Antibody Fv design against elongation factor 1-beta from Thermoplasmata

The target is elongation factor 1-beta, or possibly one domain of it: MAEIYSVYELFPDGDSADVATIAAAVAKAVPAGVEVKKTEVREHVFGLKKVYAEFLLNADDEMIGSKLEDALSGIEGVGSIECVSSTNV

The starting Fv, with heavy (HC) and light (LC) chains each numbered sequentially: VH: DVKLVESGGGLVKLGGSLKLSCAASGFTSKFNLYSWVRQTPEKRLELVATIGSRSGNTYHPDTMKGRFTISRDNAKNTLYLQMSSLKSEDTALYYCARYENIANLKLAYWGQGTTLTVSS VL: DVVMTQTPLSLPVSLGDPASISCRSSQSFDDEDNESLFHWYLQKPGQSPKLLIYKASNRASGVPDKFSGSGSGTDFTLKISRVEAEDQGVYFCSQVANSQQTFGGGTKLEIK

Computed backbone of the complex, before any changes:
């Protein structure tokens, strides 16, 4: 079965949020069937920071994408998420 | 429910100083990044300054550098623009505006503006 | 320095006709989503600017579906399918880059 490689950006809910703590929480938050390949804190604009993360998803579960998004959005301090890319691998 | 109200505009002589205020109310989001944007008599919009939730998180375009200082008082939900060494080209309608989220930084909320006129 | 060039500067339109406004950025920000930081604002006569389109193509709350935005890279377009008197005003494009919000020079739309 093909796997999906997805890239997300996580944006804090406030400009004083601890973005490093958000980044550290990603691995615990992901659902079964998702492997975290990379997480890092990156610069955005106006001195704001974001979390950049790459995931490998088991596409056998047709709902895996929405489960991942729900999990990421539920991380304490996350205000929004953006899918940057999603590709079959 | 949400509201931004600018005040403190007026007539000021060349080289003078003035402090603008923007009172914010009704916002419940933790995200509270603001900008002062001015509209010249030619109707051009120009960013003047940007401030985050902490007073040290400020950004000014190079053209405003050294003359304008943005600040805020979080207890009063008010932000300020201190202007000095005023020039005739600073004559404008000054808007307070608030960004809605960090991801796309759209200015979703604008006040009515307050007018600064710099006279010779 | 980013320069946003809008065309046309003046756009007289007959009531009910379509309208199209172009905005070109002097720089491409490929490693940042240019369209995600690109917005359109409308300032009606005597009013403050109001957000019209965000992320190049998404209508802000309460904006009718006759407004549509498109584009990426350096070229963006705003279209109005049928112009009404209430659509008169100055349209501004805008982009956030290098910790700056930059605005186009504006396009004045008026009924001729």
């Amino acid at each position: 079965m093909a796997e999906i490689y997805s890239v997300y950006e996580l944006f804090p809910d406030g400009d004083s949020a601890d973005v490093a703590t958000i980044a550290a929480a990603v691995a615990k938050a992901v659902p079964a069937g998702v492997e975290v390949k990379k997480t890092e804190v990156r610069e955005h604009v106006f001195g704001l920071k974001k979390v950049y993360a790459e995931f490998l998803l088991n596409a056998d579960d047709e709902m895996i994408g929405s489960k991942l998004e729900d999990a990421l959005s539920g991380i304490e301090g996350v205000g929004s998420i953006e899918c940057v890319s999603s590709t079959n691998v | 429910d949400v509201k931004l109200v600018e005040s403190g505009g007026g007539l000021v002589k060349l080289g003078g100083s003035l402090k603008l205020s923007c009172a914010a109310s009704g916002f419940t989001s933790k995200f509270n990044l603001y900008s002062w944007v001015r509209q010249t008599p030619e109707k051009r919009l120009e960013l003047v300054a940007t401030i985050g939730s902490r007073s040290g998180n400020t950004y000014h375009p190079d053209t405003m550098k050294g003359r304008f200082t943005i600040s805020r008082d979080n207890a009063k939900n008010t932000l300020y623009l201190q202007m000095s060494s005023l020039k005739s080209e600073d004559t404008a309608l000054y808007y307070c505006a608030r960004y809605e989220n960090i991801a796309n930084l759209k200015l979703a909320y604008w006040g009515q503006g307050t007018t600064l006129t710099v006279s010779s | 320095d980013v320069v946003m060039t809008q065309t046309p500067l003046s756009l007289p339109v007959s009531l009910g006709d379509p309208a199209s406004i172009s905005c070109r950025s002097s720089q491409s920000f490929d490693d940042e989503d240019n369209e995600s930081l690109f917005h359109w604002y409308l300032q009606k006569p005597g009013q403050s600017p109001k957000l019209l389109i965000y992320k190049a193509s998404n209508r802000a709350s309460g904006v009718p579906d006759k407004f549509s935005g498109s584009g990426s890279g350096t070229d963006f377009t705003l279209k109005i399918s049928r112009v009404e008197a209430e659509d008169q005003g100055v349209y501004f494009c805008s982009q956030v880059a290098n910790s700056q919000q930059t605005f186009g020079g504006g396009t004045k739309l008026e009924i001729k």

All structures and changes in binding described here are predictions, not measurements.

Mutant 1. HC Ser29His/Gly52Thr is predicted to leave binding about the same. In CDR-H2, Thr52 packs and hydrogen-bonds with target Asp15, which the glycine only grazed, while CDR-H1 position 29 has no lasting target contact either way. The added bond brings no evident benefit, and the starting design is kept.

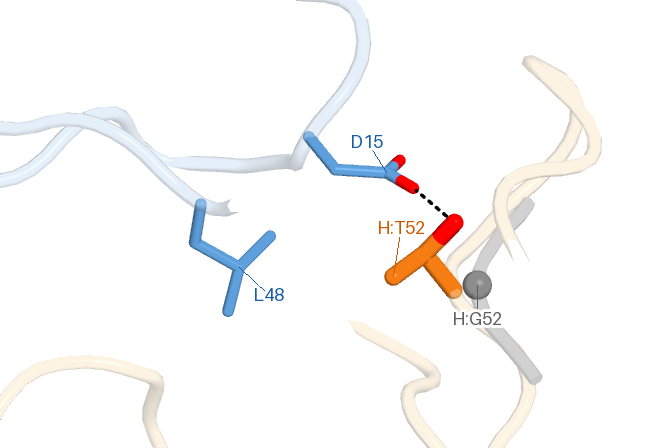
HC Gly52Thr near target Asp15 and Leu48, with the old side chain gray, the new one orange and target residues blue. Only one of the repeated predictions is pictured each time, with dashes for its possible hydrogen bonds; the text goes by what most predictions agree on, which may be fewer bonds.

Mutant 2. LC Asn98Gly, in CDR-L3, is predicted to strengthen binding. The asparagine made no stable contact, but the glycine forms a backbone-to-backbone hydrogen bond with target Phe46, whose bond to LC Ser99 disappears. HC Leu105 also gains packing against target Leu48. Glycine's flexibility may let the loop fit more closely around Phe46. This becomes the best design so far.

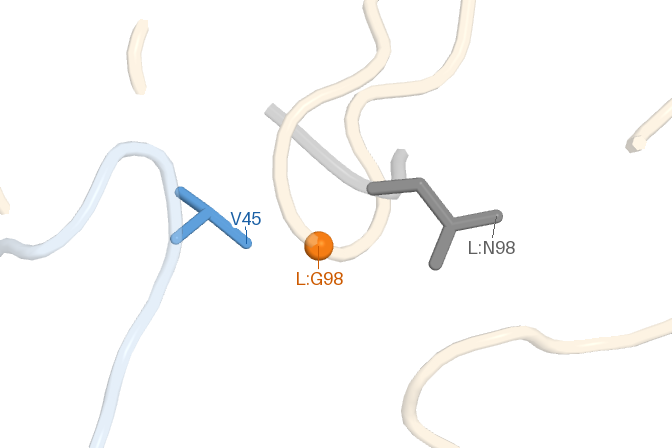
LC Asn98Gly beside target Val45.

Mutant 3. With HC Ala103Arg, in CDR-H3, predicted binding weakens. The arginine keeps the alanine's packing on target Phe11 and adds a salt bridge to Glu82, but the backbone hydrogen bond to His44 is lost. Contacts with the target's Gly14–Asp15 loop also rearrange, suggesting that the long side chain shifts the fit. It is not kept.

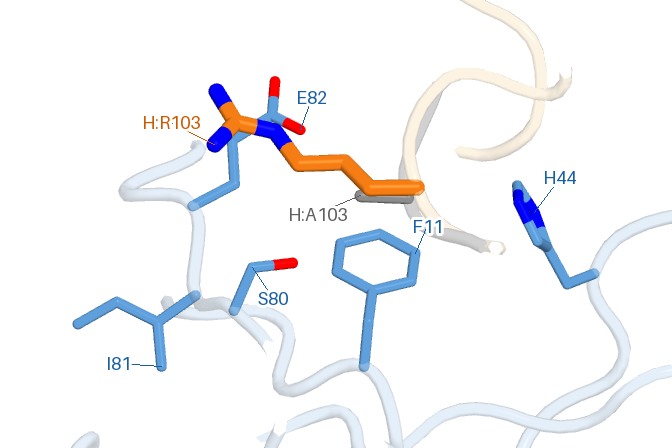
HC Ala103Arg with target Phe11, His44 and Glu82.

Mutant 4. HC Ala103Arg/LC Ser99Thr is also predicted to weaken binding relative to mutant 2. Arg103 again loses the bond to target His44, this time reaching the backbone of Ile81. In CDR-L3, Thr99 rests against target Phe46, which the serine only brushed, but that does not rescue the arginine.

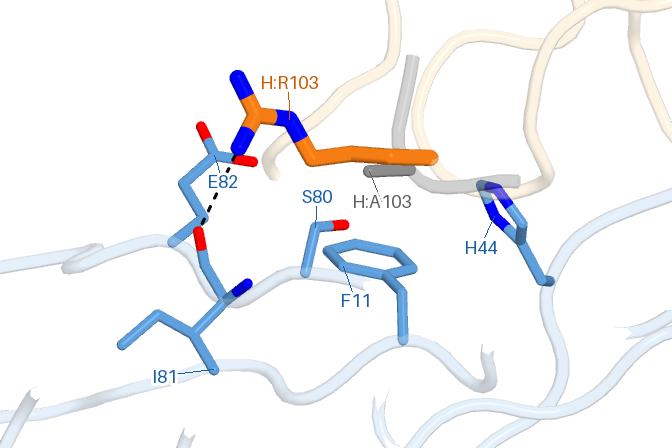
HC Ala103Arg with target Phe11, His44 and Ile81.

Mutant 5. Weaker binding is predicted for HC Ser53Gln/LC Ser99Glu. Ser53, in CDR-H2, hydrogen-bonds to target Asp15 through both backbone and side chain, and glutamine keeps only the backbone bond. Glu99, like the serine before it, scarcely reaches target Phe46. The lost bond is a plausible cause, though the replacements are not separated.

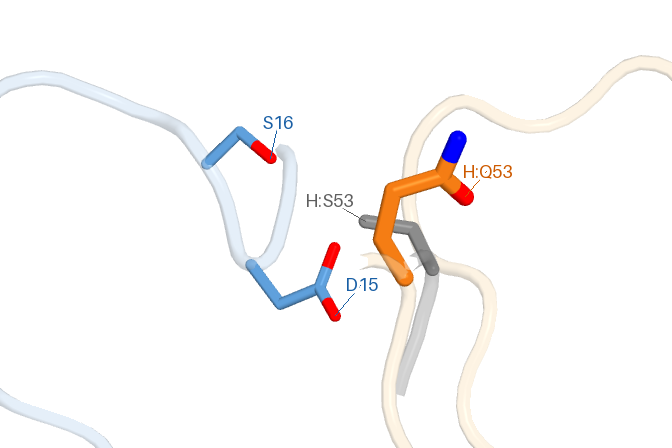
HC Ser53Gln near target Asp15 and Ser16.

Mutant 6. HC Ser53Lys alone is predicted to weaken binding greatly. Again only the backbone bond to target Asp15 survives, and the lysine forms no salt bridge despite its complementary charge. LC Leu37 also loses contact with target His44. Position 53 seems to need a short hydroxyl more than a positive charge.

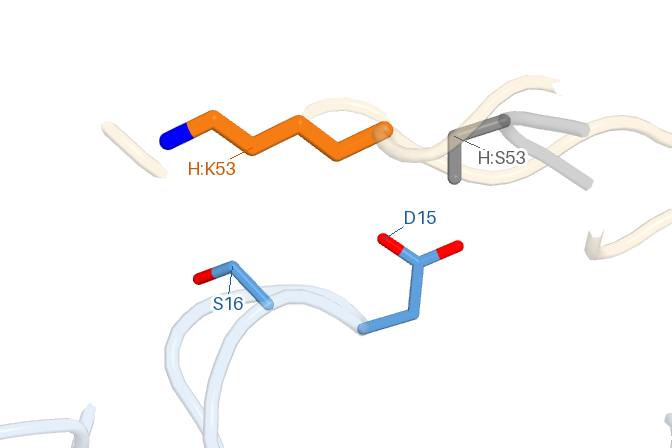
HC Ser53Lys near target Asp15 and Ser16.

Mutant 7. HC Ala103Ser/LC Ser99Ile produces a large drop in predicted binding. Ser103 retains the alanine's contacts with target Phe11 and His44, and Ile99 gains packing against Phe46. The contacts do not explain the loss, and mutant 2 remains the best design so far.

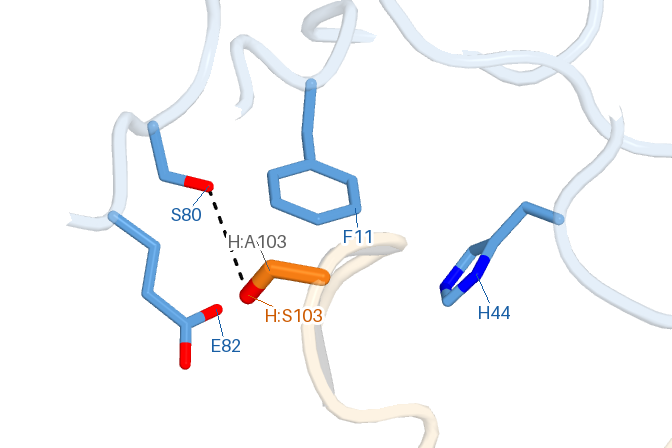
HC Ala103Ser with target Phe11 and His44.

Mutant 8. HC Ala103Tyr/LC Glu32Ser is predicted to weaken binding. The tyrosine packs against target Phe11 and Glu82 and hydrogen-bonds to the latter but, like arginine, gives up the backbone bond to His44. In CDR-L1, Ser32 skims target Glu9 and Arg42, where the glutamate had no steady partner. Bulk at HC 103 may again be disturbing the fit.

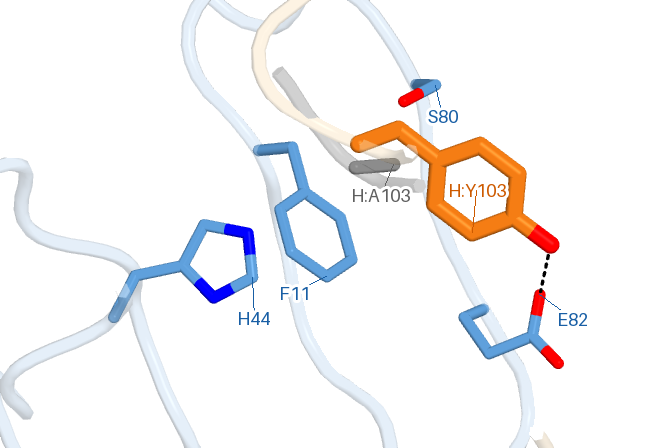
HC Ala103Tyr with target Phe11, His44 and Glu82.

Mutant 9. For HC Phe31Trp/LC Glu32Arg, the prediction is weaker binding. Phe31, in CDR-H1, lies against target Gly14, whereas tryptophan makes only glancing contact with Asp13 and Gly14. LC 32 stays clear of the target, and packing on target Phe46 and Leu48 is partly lost. The larger ring may fit this loop poorly.

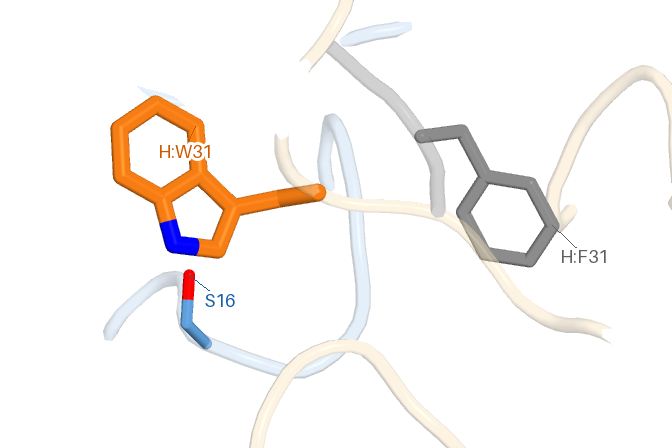
HC Phe31Trp near target Ser16, with the earlier binder overlaid on the new pose.

Mutant 10. HC Ile102Ala/Ala103Arg is predicted to strengthen binding. Ala102 gives up the isoleucine's contacts with target Gly14 and Leu48 but keeps those with Phe11 and Pro12, along with the backbone bond to His44. Arg103 packs on Phe11 without its own His44 bond. HC Phe31 gains target Asp15 and Leu48, and HC Asn32 bonds to Asp15, but both also happen in mutant 3.

Since Ala103Arg alone is unfavorable, shrinking its CDR-H3 neighbor makes the difference, perhaps by relieving crowding, although Ile102Ala is not tested by itself. Both replacements enter the best design so far.

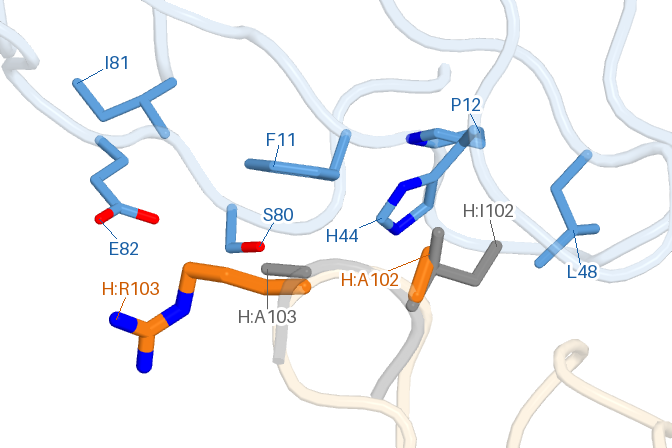
HC Ile102Ala/Ala103Arg with target Phe11, Pro12, His44 and Leu48.

Mutant 11. HC Asn57His, in CDR-H2, makes little difference to predicted binding. The histidine hydrogen-bonds to the backbone of target Phe46, where the asparagine only brushed Asp15 and Phe46. The new bond may merely substitute for one to water, and mutant 10 stands.

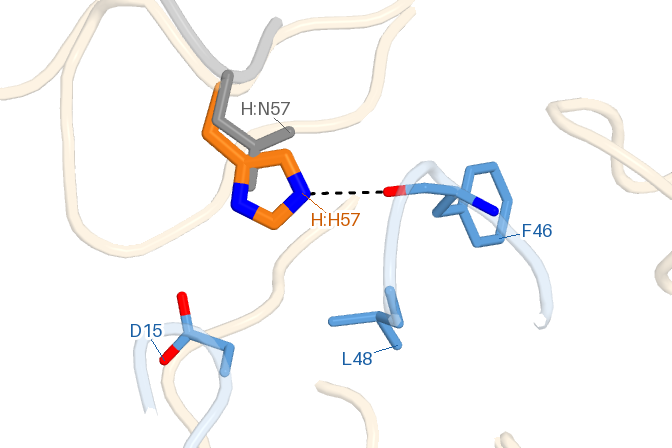
HC Asn57His with target Asp15, Phe46 and Leu48.

Mutant 12. Stronger binding is predicted for HC Leu105Met/LC Glu32Pro/Ser99Thr. In CDR-H3, Met105 keeps the leucine's packing on target Val45 and Leu48 and exchanges His44 for Phe46. LC Thr99 and framework HC Leu47 also close in on Phe46, while LC Pro32 drops the glutamate's faint contact with target Val84. Fuller burial of the Phe46 ring is a likely reason, but no single replacement can take the credit. All three join the best design so far.

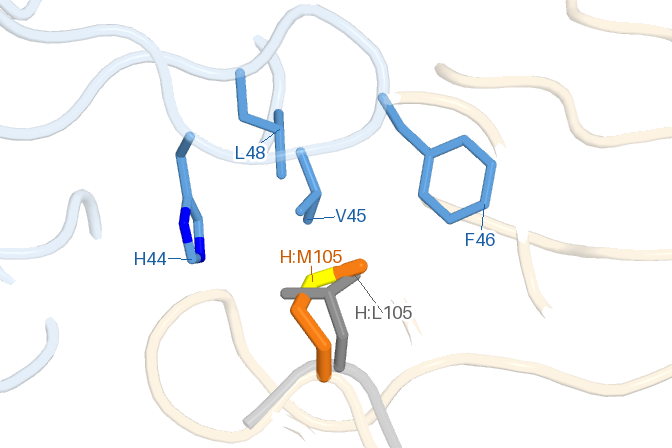
HC Leu105Met with target His44, Val45, Phe46 and Leu48.

Mutant 13. HC Phe31Asn/Asn32Ser is predicted to weaken binding sharply. Asn31 touches only target Asp13, in place of the ring's packing on Gly14, Asp15 and Leu48, and Ser32 loses the backbone bond to Asp15. The salt bridge from HC Lys30 to Asp13 goes too. Together, the replacements appear to loosen CDR-H1's hold on this loop.

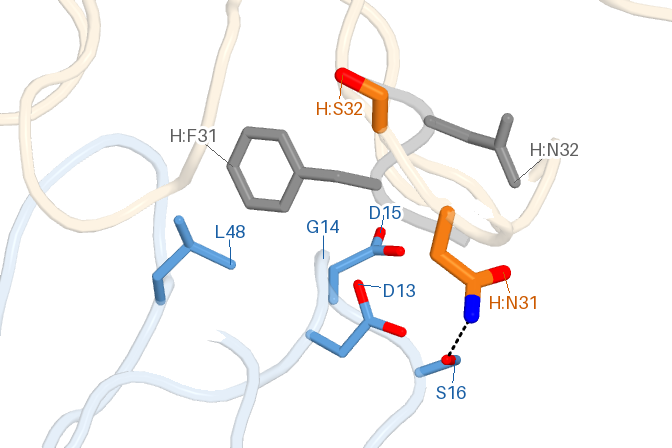
HC Phe31Asn/Asn32Ser with target Asp13, Gly14, Asp15 and Leu48.

Mutant 14. Predicted binding holds level with HC Arg54Ser/LC Asp33Tyr/Asn34Ser. In CDR-H2, Ser54 loses the arginine's packing and hydrogen bond with target Ser16. In CDR-L1, Tyr33 trades a salt bridge to target Arg42 for packing on Val7, while staying against Tyr52 and Val84. Ser34 hydrogen-bonds to target Glu9 and Lys50, which the asparagine hardly reached. Gains and losses may cancel, and none is carried forward.

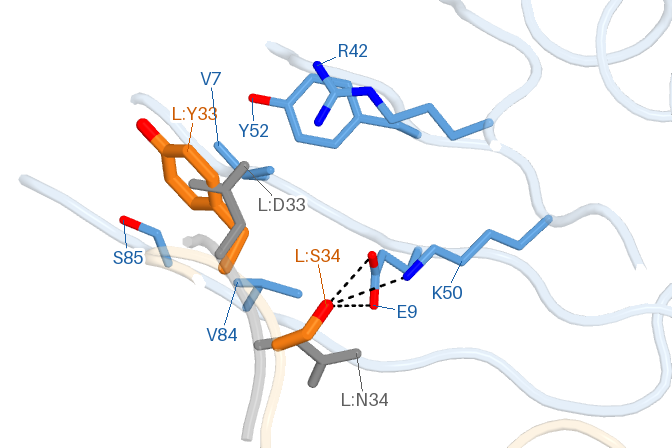
LC Asp33Tyr/Asn34Ser with target Val7, Glu9, Arg42, Lys50, Tyr52 and Val84.

Mutant 15. HC Arg54Ser/LC Asn34Ser likewise leaves predicted binding essentially unchanged from mutant 12. The contact with target Ser16 is again lost, and the bonds to Glu9 and Lys50 again form. Either these balance or neither matters much.

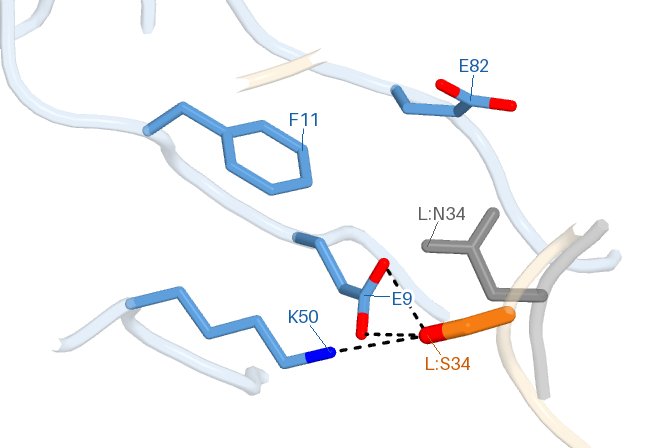
LC Asn34Ser with target Glu9 and Lys50.

Mutant 16. LC Asp33Tyr alone has no clear effect on predicted binding. The tyrosine now lies against target Glu9 instead of the aspartate's partners Arg42, Tyr52 and Val84, and HC Arg103 loses its salt bridge to target Glu82. Neither salt bridge appears essential, but there is no gain to keep.

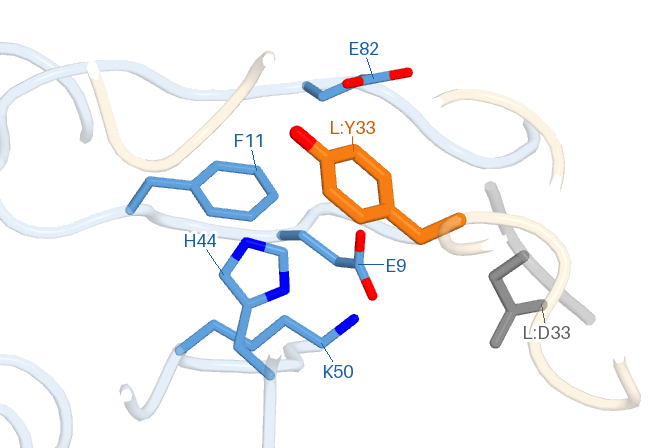
LC Asp33Tyr near target Glu9 and Lys50, with the earlier binder overlaid on the new pose.

Mutant 17. HC Ser55Thr/LC Asn34Ser is predicted to weaken binding. Position 55, in CDR-H2, has no lasting target contact with either side chain, and Ser34 here stays as loosely engaged with target Glu9 and Lys50 as the asparagine. HC Tyr59 loses its bond to the backbone of target Gly47. Because Ser34 is tolerated in mutants 14 and 15, an indirect effect of the branched threonine is possible.

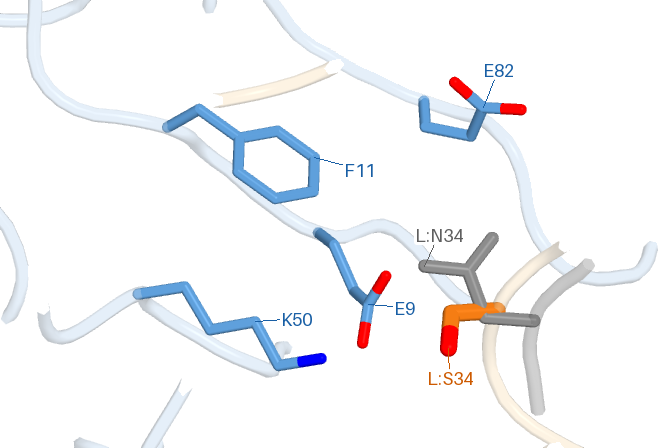
LC Asn34Ser with target Glu9, Lys50 and Glu82.

Mutant 18. With HC Ser53Asp/LC Leu37Met, binding is predicted to weaken. Asp53 still hydrogen-bonds to target Asp15 but brings a negative charge next to it, and HC Phe31 and Asn32 lose their contacts with that residue. In CDR-L1, Met37 adds target His44 to the leucine's packing on Val45. Charge repulsion is a plausible, though unisolated, cause.

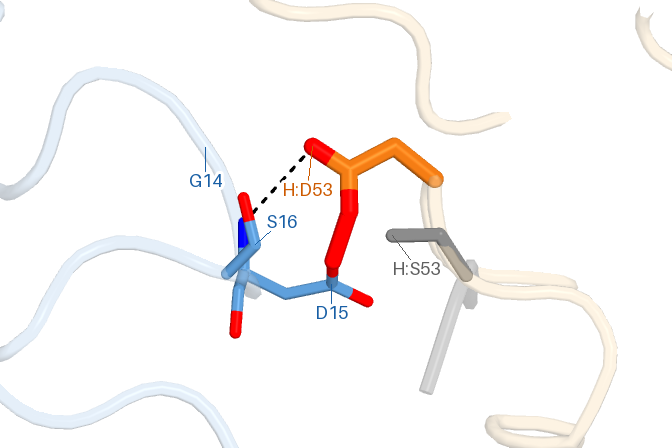
HC Ser53Asp with target Gly14, Asp15 and Ser16.

The best design overall is mutant 12, which carries HC Ile102Ala/Ala103Arg/Leu105Met and LC Glu32Pro/Asn98Gly/Ser99Thr. It has a confidently modelled interface and is predicted to bind much more strongly than the starting Fv.

Its sequence is: VH: DVKLVESGGGLVKLGGSLKLSCAASGFTSKFNLYSWVRQTPEKRLELVATIGSRSGNTYHPDTMKGRFTISRDNAKNTLYLQMSSLKSEDTALYYCARYENARNMKLAYWGQGTTLTVSS VL: DVVMTQTPLSLPVSLGDPASISCRSSQSFDDPDNESLFHWYLQKPGQSPKLLIYKASNRASGVPDKFSGSGSGTDFTLKISRVEAEDQGVYFCSQVAGTQQTFGGGTKLEIK

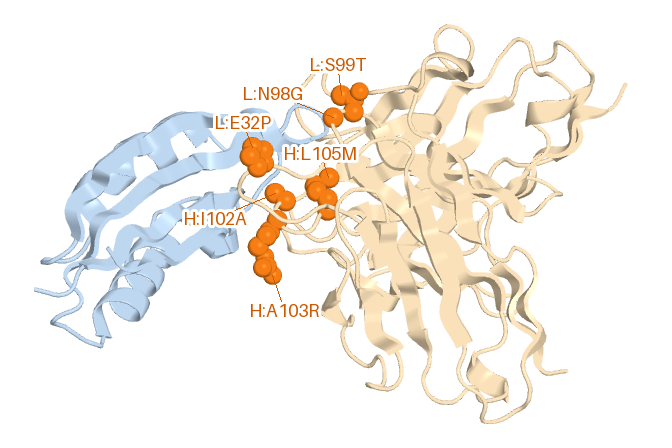
The final complex, with the target pale blue, the binder pale orange and side chains that differ from the start as orange spheres.

The predictions favor a binder that encloses target Val45, Phe46 and Leu48 with largely nonpolar surfaces. HC Leu33, Leu47, Thr50, Tyr59 and Met105 and LC Val96 and Thr99 surround Phe46, while HC Tyr59 and a glycine at LC 98 bond to its backbone. Against target Phe11, Pro12 and His44, they favor a small residue at HC 102 paired with arginine at HC 103. At the target's acidic Asp13–Asp15 loop, they favor retaining HC Lys30, the Phe31 ring, Asn32 and the short hydroxyl of Ser53.

The changes to avoid, on these predictions, are long or charged side chains at HC 53, bulk at both HC 102 and 103, and disruption of the HC Phe31–Asn32 pair. The CDR-L1 contacts around target Glu9, Arg42 and Lys50 are more forgiving, and an added hydrogen bond or salt bridge does not by itself ensure stronger predicted binding.